# Mutational analysis of a nanobody designed against a Roadblock/LAMTOR2 domain

The target is a Roadblock/LAMTOR2 domain-containing protein from *Desulfuromonas*.

Target sequence: MARVTDFITALSALSGVDGYVLAQSNGQILSHNLTDAVSYLPWAKTLIQRCTLLSAGLNNDPFRGVSFQSAGRFIHLFPIRQYHLVVLQPGGSTNPQLFQHIEALIQETVERG

Starting nanobody, numbered sequentially along the chain: QVQLQESGGGLVQAGGSLRLSCAASRSISTPILTNWYRQPPGMQRELVATITGRGKIVYADSVKGRFTISRDRARNTVYLQMNSLKPEDTGVYYCNAIYGSGYGEGAKQYWGQGTQVTVSS

Computed backbone of the complex, before any changes:
């Protein structure tokens, strides 16, 4: 619980985070700032599941996340242990490295070295 | 309560170098993130560099290879070494630090007051 709060505080400080949903893989939402948060969950779950299976067939790197552009904005998806993170980023954002910042944050707060 | 103090800004010719410092007033813990932002004249603030508590670093593409972020834990200070400066690097540079929860307080975000960097052509 405290680490989730730490993560969300740091995530919200990054330039380019317009919205987010943090949920368990079963769809139970832990935190969000979107009015339509639930609508992102089924396809985010499917994409994360499919990308995880694809990565298991490849050598070296586990699946860490994926970004794509939809309707003039970027959507970033990350598996974090038993959780799924969705982050919305406006098009034309001043932080083109947001995906990398979120990866670094996940490593700092969730994945201990 | 943590206060962040930036220093090291100034006027420099293109091609020159400056080192910015962001000193924290207390030695509570290592922040989850320390960020350097900059705000060019008349523009929105942009994220320039990040260092995590364990030393993972991310740079904006526009500064990769020219800027280096680093930390001195003993001094509670994060540095931004800026080499090969360009007029486009002109702006107010702010440090921003996010501390995790501890001692009965939730996670906290802090900003410095900013230091001006001006690069003349």
């Amino acid at each position: 619980m405290a680490r989730v709060t730490d993560f969300i505080t740091a995530l919200s400080a990054l330039s380019g985070v317009d919205g987010y949903v943090l949920a368990q893989s079963n769809g139970q939402i832990l935190s969000h700032n979107l009015t339509d948060a639930v609508s992102y969950l089924p396809w985010a779950k499917t994409l994360i599941q499919r990308c995880t299976l694809l990565s298991a067939g490849l050598n070296n790197d586990p699946f860490r996340g994926v970004s794509f552009q939809s309707a003039g904005r970027f959507i970033h998806l990350f598996p974090i242990r038993q959780y799924h993170l969705v982050v919305l980023q406006p098009g034309g954002s001043t932080n083109p490295q947001l995906f990398q910042h979120i990866e670094a944050l996940i490593q700092e707060t969730v994945e201990r070295g | 309560q943590v206060q962040l103090q930036e220093s090291g800004g100034g006027l420099v010719q293109a091609g020159g170098s400056l080192r910015l410092s962001c000193a924290a007033s207390r030695s509570i813990s290592t922040p989850i993130l320390t960020n350097w932002y900059r705000q060019p004249p008349g523009m929105q603030r942009e994220l320039v560099a990040t260092i995590t508590g364990r030393g993972k670093i991310v740079y904006a593409d526009s500064v990769k290879g020219r800027f280096t972020i680093s930390r001195d834990r003993a001094r509670n200070t994060v540095y931004l070494q800026m080499n090969s400066l360009k007029p486009e690097d002109t702006g107010v540079y702010y440090c921003n630090a996010i501390y995790g929860s501890g001692y009965g307080e939730g996670a906290k975000q802090y900003w410095g007051q900013g230091t001006q960097v001006t690069v003349s052509s």

All structures and changes in binding described here are computational predictions, not laboratory measurements.

## 1. I32N and V58I

Combining I32N in CDR1 with V58I in CDR2 is predicted to be very harmful. In the starting design, which remains the baseline, I32 rests against target D6 and V58 against target Q100 and H101. The mutant cannot be placed reliably on the target, so lost nonpolar contact at 32 and crowding at 58 both remain possible causes.

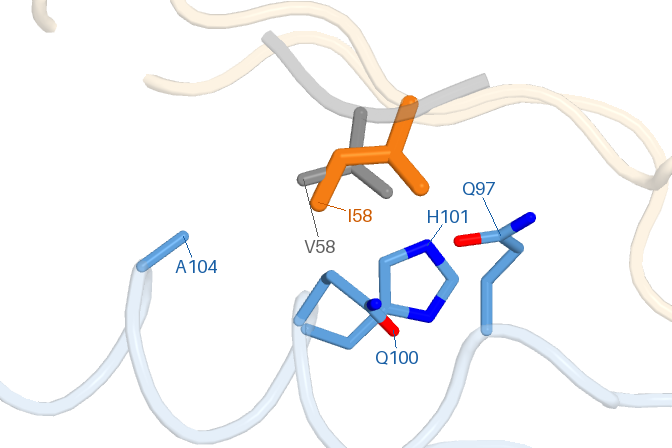
V58I near target Q97, Q100, H101 and A104, with the old side chain gray, the new one orange and target residues blue. These views use one predicted model apiece and draw its polar contacts as dashes; the text follows the consensus of the predictions, so the two can differ.

## 2. R54Y and S101I

R54Y in CDR2 and S101I in CDR3 are together predicted to be harmless, but bring no gain and are not kept. Tyrosine removes a positive charge from beside target R112 and lies along target E108 and E111. Isoleucine reaches target T5 but loses serine's side-chain hydrogen bond to target D6. Gains and losses may cancel.

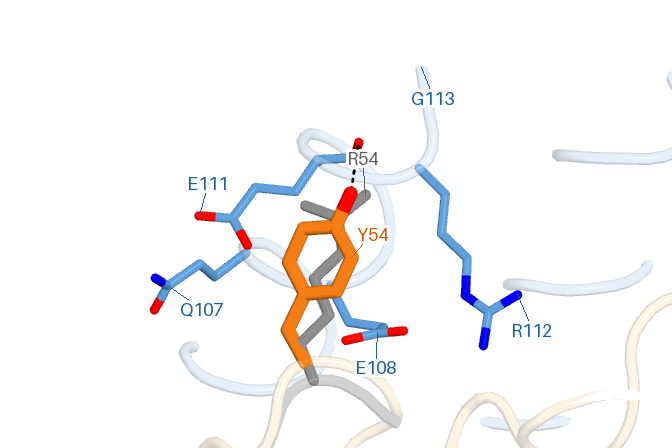
R54Y near target E108, E111 and R112.

## 3. K56R and S101H

With K56R in CDR2 and S101H, the modelled interface improves, and this mutant becomes the baseline. K56 contacts only target A104, whereas the longer arginine also reaches Q107 and forms a salt bridge with E111. Binder R54 now pairs with that glutamate too. The histidine meets target A2 and retains the backbone hydrogen bond to D6. Either mutation could account for the gain.

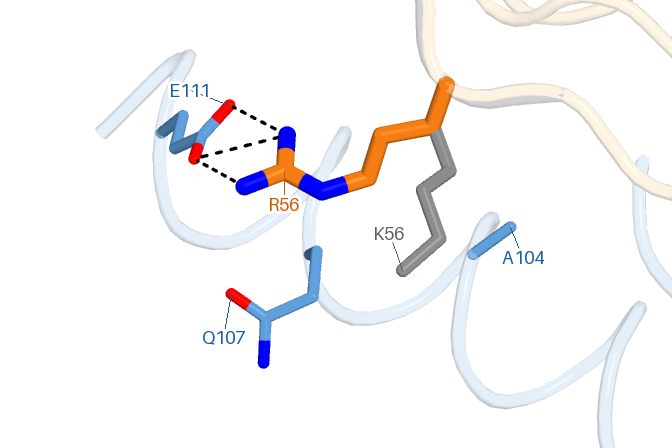
K56R near target A104, Q107 and E111.

## 4. G53S and R56S

The CDR2 mutant G53S/R56S is expected to be a weaker binder and is set aside. S53 hydrogen-bonds to target E108 and R112, where glycine bonds to E108 through its backbone. S56, however, is too short to reach target Q107 or E111 and only grazes A104. Losing that salt bridge plausibly outweighs any gain at 53.

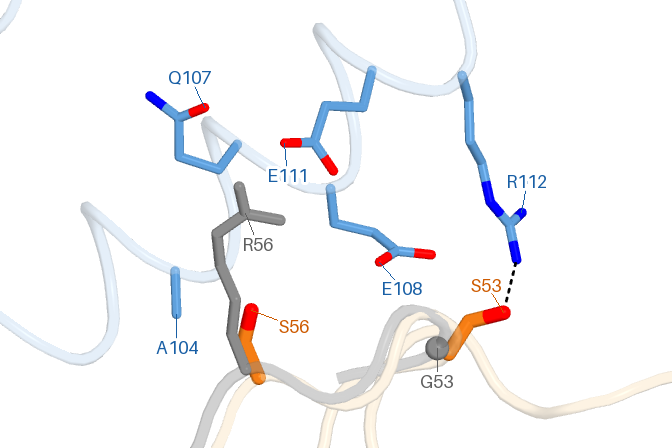
R56S and G53S near target A104, Q107, E108, E111 and R112.

## 5. R54K and G100P

R54K with G100P in CDR3 is predicted to be helpful, and both are carried forward. Lysine still lies against target E108 and E111 and keeps the backbone hydrogen bond to E108, although arginine's polar links to E111 disappear. P100 scarcely meets the target, but the backbone of binder P31 gains a hydrogen bond to target R112. Proline may act indirectly, by stiffening CDR3.

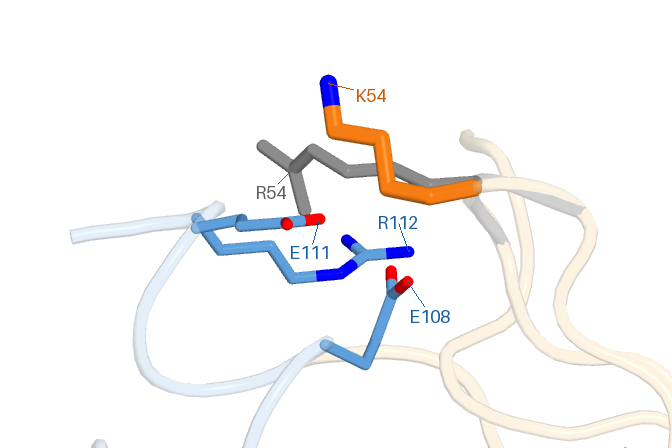
R54K near target E108, E111 and R112.

## 6. P100G and H101S

When P100G and H101S restore the original CDR3 residues, the modelled interface deteriorates, so the baseline stands. Serine hydrogen-bonds to target D6 as the histidine does, but loses its packing against A2 and D6. The backbones of binder T30 and P31 also release target R112. The proline and histidine thus appear useful as a pair, though their shares are unresolved.

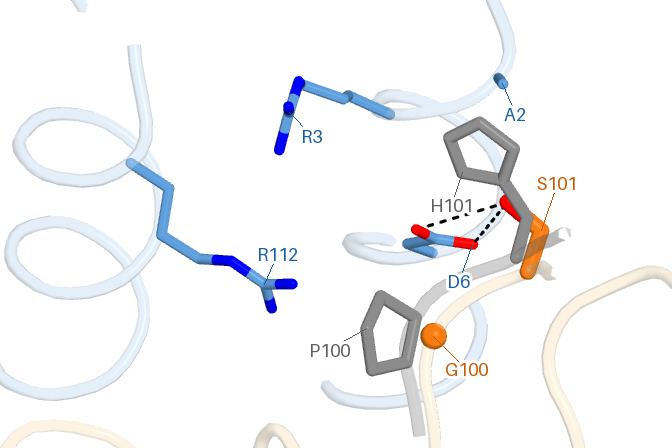
H101S and P100G near target A2, R3, D6 and R112.

## 7. I98T

The CDR3 mutation I98T is expected to give a stronger binder and joins the baseline. Threonine keeps isoleucine's contacts with target T9 and A10 but gives up A13. Meanwhile, binder I32 reaches target A10, binder A107 reaches target T5, and binder N35 hydrogen-bonds to the backbone of target A13. The smaller side chain probably lets its neighbours settle closer to this helix.

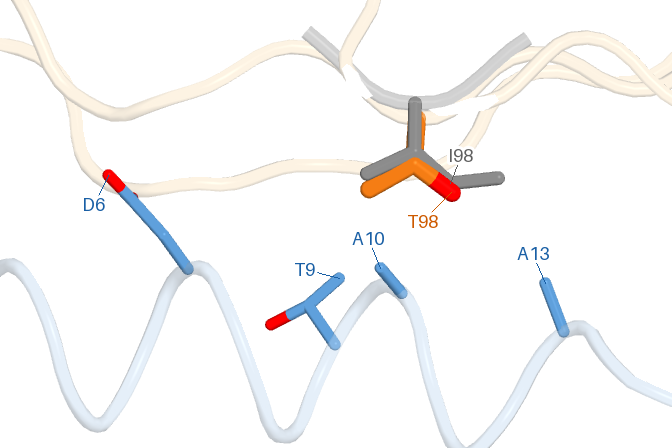
I98T near target D6, T9, A10 and A13.

## 8. T50F and P100Y

T50F in CDR2 with P100Y is predicted to be strongly harmful and is rejected. Baseline T50 both touches and hydrogen-bonds to target H101, while P100 lies at the fringe. No dependable pose emerges for the mutant. Phenylalanine cannot make threonine's bond and adds bulk, but removing the proline may also matter.

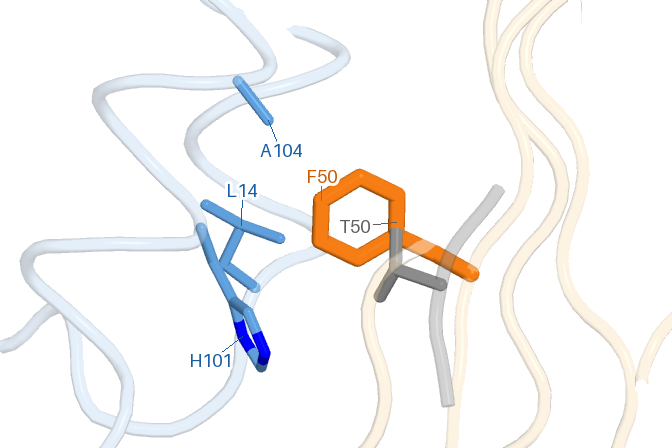
T50F near target L14, H101 and A104.

## 9. T52N and A107F

The modelled interface deteriorates sharply with T52N in CDR2 and A107F in CDR3, and neither is retained. T52 normally sits against target A104 and hydrogen-bonds to E108, while binder A107 nestles against target T5, D6 and T9. The mutant's placement is uncertain. An aromatic ring may not fit the alanine's space, or asparagine may fail to replace threonine.

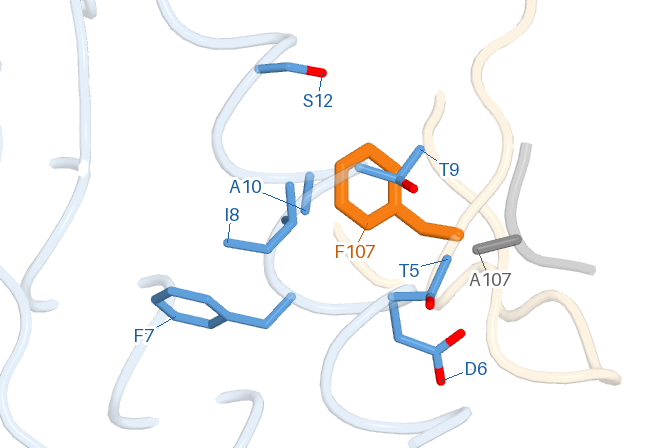
A107F, laid onto the baseline pose, near target T5, D6, T9 and A10.

## 10. N35Y and H101N

N35Y in CDR1 with H101N is expected to yield a much weaker binder, leaving the baseline unchanged. N35 hydrogen-bonds to the backbone of target A13, and binder H101 engages target A2 and D6. Without a credible pose, the cause is open. Tyrosine's bulk is a reasonable suspect, since the earlier serine and isoleucine at 101 both allow docking.

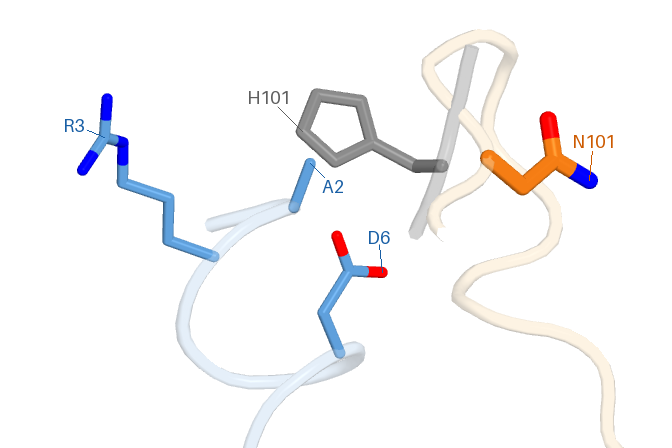
H101N near target A2, R3 and D6.

## 11. I32E and K54Y

Together, I32E and K54Y are predicted to be very harmful and are discarded. Baseline I32 contacts target D6 and A10, and K54 lies along target E108 and E111. The mutant finds no convincing binding mode. Because mutant 2 tolerates Y54, albeit in another background, suspicion falls on the glutamate, which would place negative charge beside D6.

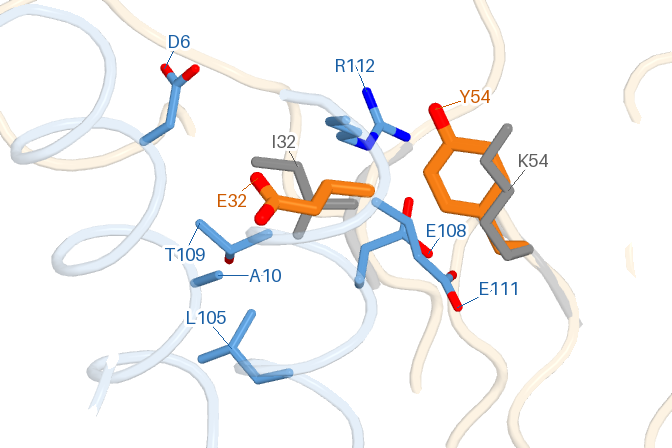
I32E and K54Y, laid onto the baseline pose, near target D6, A10, E108, E111 and R112.

## 12. L33F and Y59F

With L33F in CDR1 and Y59F in CDR2, the modelled interface deteriorates greatly, so the baseline is retained. F33 meets the same target residues as leucine (A10, L14 and L105), and either aromatic at 59 only brushes target Q97. Binder N35 loses its hydrogen bond to target A13, suggesting that the larger residue at 33 disturbs the local fit.

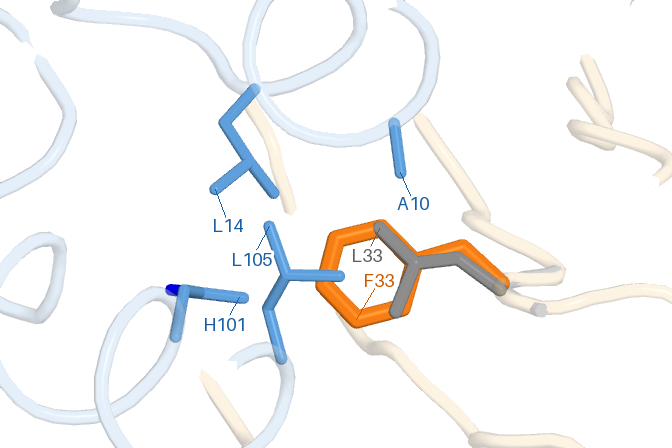
L33F near target A10, L14, H101 and L105.

## 13. I32L

I32L is predicted to be harmless, with no benefit, and is not adopted. Leucine preserves the contacts with target D6 and A10 and also reaches R112. The position evidently accepts a differently branched side chain of the same size.

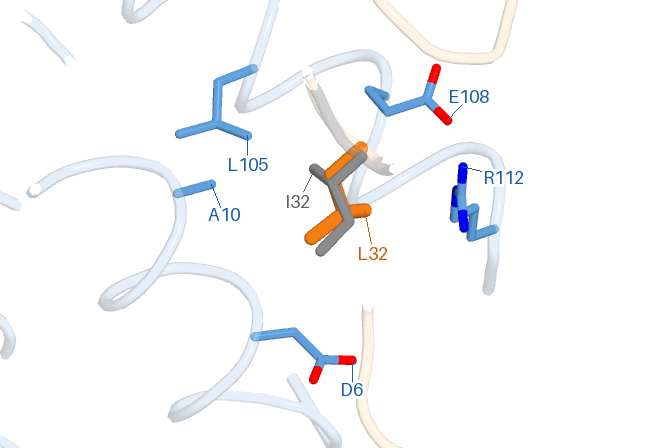
I32L near target D6, A10 and R112.

## 14. P100R

The P100R mutant is expected to be a weaker binder and is dropped. Arginine only skims target D6 and E108, forming no salt bridge. Binder A107 gains a backbone hydrogen bond to D6, but binder T30 and P31 lose theirs to target R112, and binder H101 leaves target A2. Proline therefore seems to support contacts made by other residues.

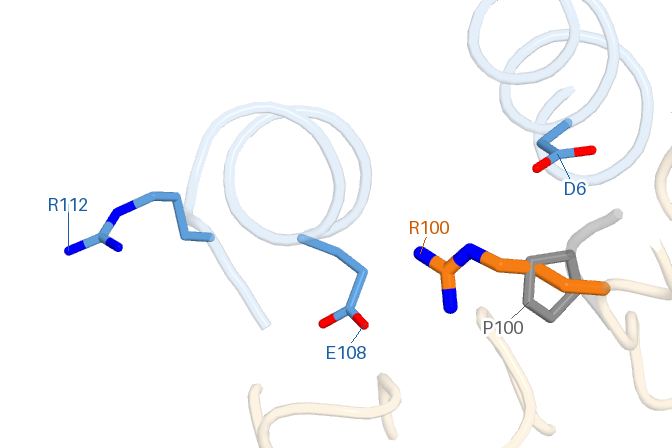
P100R near target D6, E108 and R112.

## 15. A107L and K108Y

A107L and K108Y, both in CDR3, are predicted to be severely harmful and are not kept. Binder A107 fits against target T5, D6 and T9, whereas K108 hardly reaches T9. The mutant has no trustworthy pose. As in mutant 9, a larger residue at 107 may cause crowding, although neither mutant isolates that change.

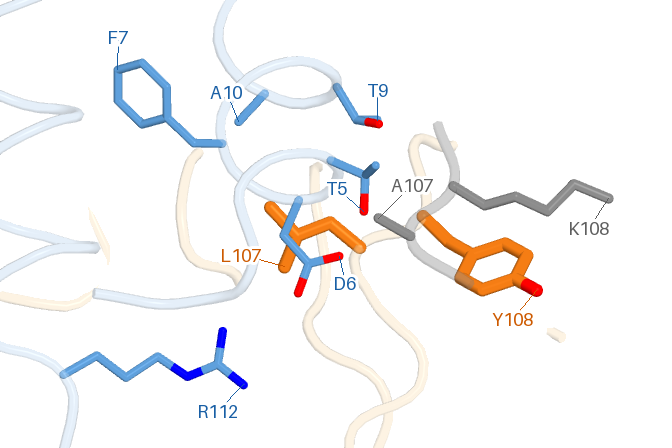
A107L and K108Y near target T5, D6, T9 and A10.

## 16. I32L and P100D

The modelled interface deteriorates markedly when I32L is paired with P100D, and the baseline holds. L32 touches target D6 and R112 but no longer A10. D100 forms a salt bridge with target R3 yet crowds the like-charged D6, and binder H101 loses its hydrogen bonds to D6 and its contact with A2. Since I32L alone is neutral, the aspartate is the likely cause.

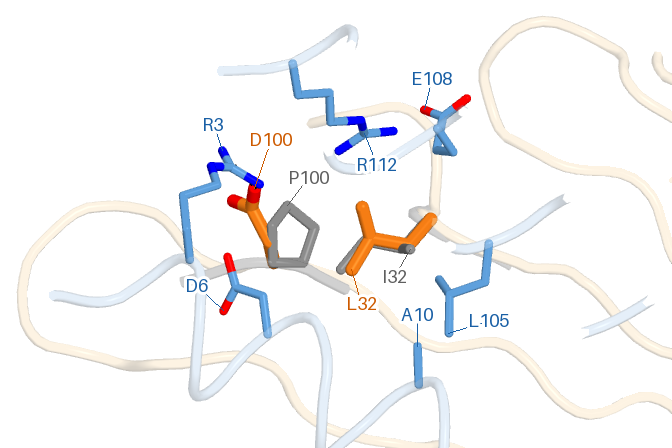
I32L and P100D near target R3, D6, A10 and R112.

## 17. V58R

V58R alone is expected to produce a far weaker binder and is rejected. Valine sits against target Q100 and H101, whereas the arginine mutant cannot be docked with confidence. A long, charged side chain apparently suits this site poorly. Taken with mutant 1, the result hints at limited room here.

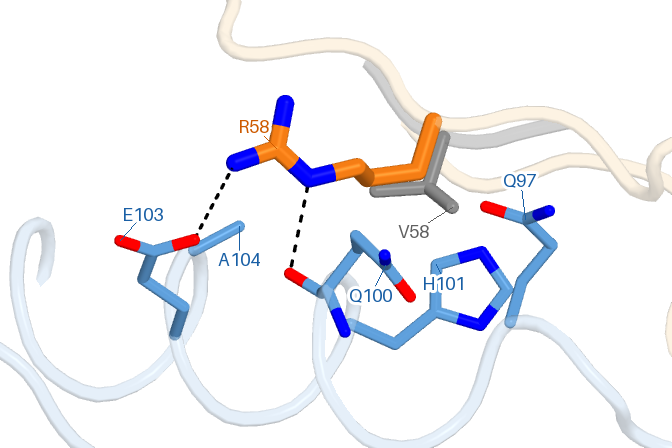
V58R near target Q97, Q100, H101 and A104.

## 18. I32Q

I32Q is predicted to be harmless but offers no advantage, so isoleucine stays. Glutamine maintains contact with target D6 and A10 and adds a hydrogen bond to the D6 backbone. Binder N35 and Q109 lose their bonds to the backbones of target A13 and T9, respectively, perhaps offsetting that gain. Position 32 thus need not be hydrophobic.

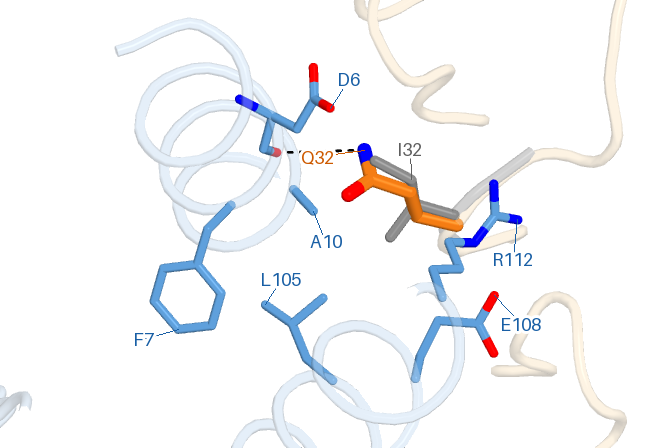
I32Q near target D6, A10 and R112.

## 19. L33F

On its own, L33F is predicted to be very harmful and is not adopted. The ring still contacts target A10, L14 and L105, but binder N35 loses its hydrogen bond to target A13, and binder T30 and P31 lose theirs to R112. Phenylalanine probably displaces CDR1, and it suffices to explain the outcome of mutant 12.

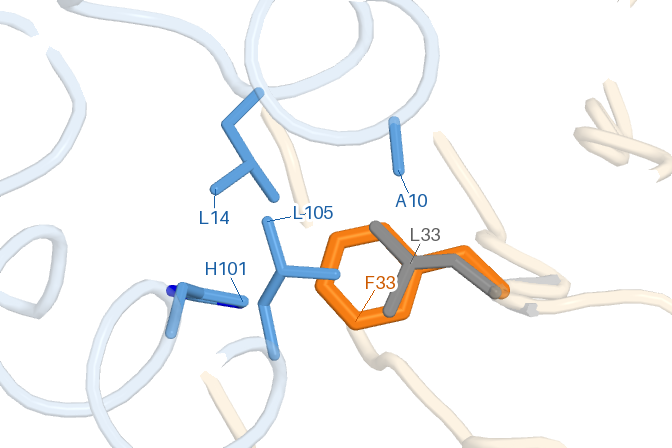
L33F as a single mutation, near target A10, L14, H101 and L105.

## Final design and target preferences

The best design is mutant 7, carrying R54K, K56R, I98T, G100P and S101H. Its interface is confidently modelled, and it is expected to be a much stronger binder than the starting nanobody.

Final sequence: QVQLQESGGGLVQAGGSLRLSCAASRSISTPILTNWYRQPPGMQRELVATITGKGRIVYADSVKGRFTISRDRARNTVYLQMNSLKPEDTGVYYCNATYPHGYGEGAKQYWGQGTQVTVSS

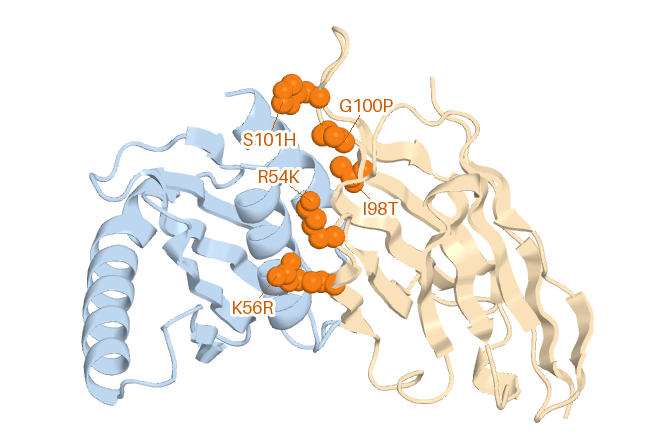
The final complex, with the target pale blue, the binder pale orange and side chains that differ from the start as orange spheres.

The predictions favor a close fit against the target's two terminal helices. Leucine at binder position 33 suits the hydrophobic patch of target A10, L14 and L105. Compact residues, binder T98 and A107, sit along the N-terminal helix, while binder N35, Y37 and Q109 hydrogen-bond to the target backbone nearby. P100 appears to organize the loops, helping binder H101 engage target A2 and D6, and the CDR1 backbone engage R112. Position 32 accepts isoleucine, leucine or glutamine.

Along the C-terminal helix, the favored design places binder T50 and V58 against target H101, and uses T52 and the backbone of residues 53 and 54 to hydrogen-bond to target E108. A long, positive side chain at 56 reaches target E111, whereas position 54 seems more permissive.

The predictions argue most directly against phenylalanine at 33 and arginine at 58 or 100. Evidence from paired mutations also discourages acidic residues near target D6, a short side chain at 56, and added bulk at 35, 50 or 107.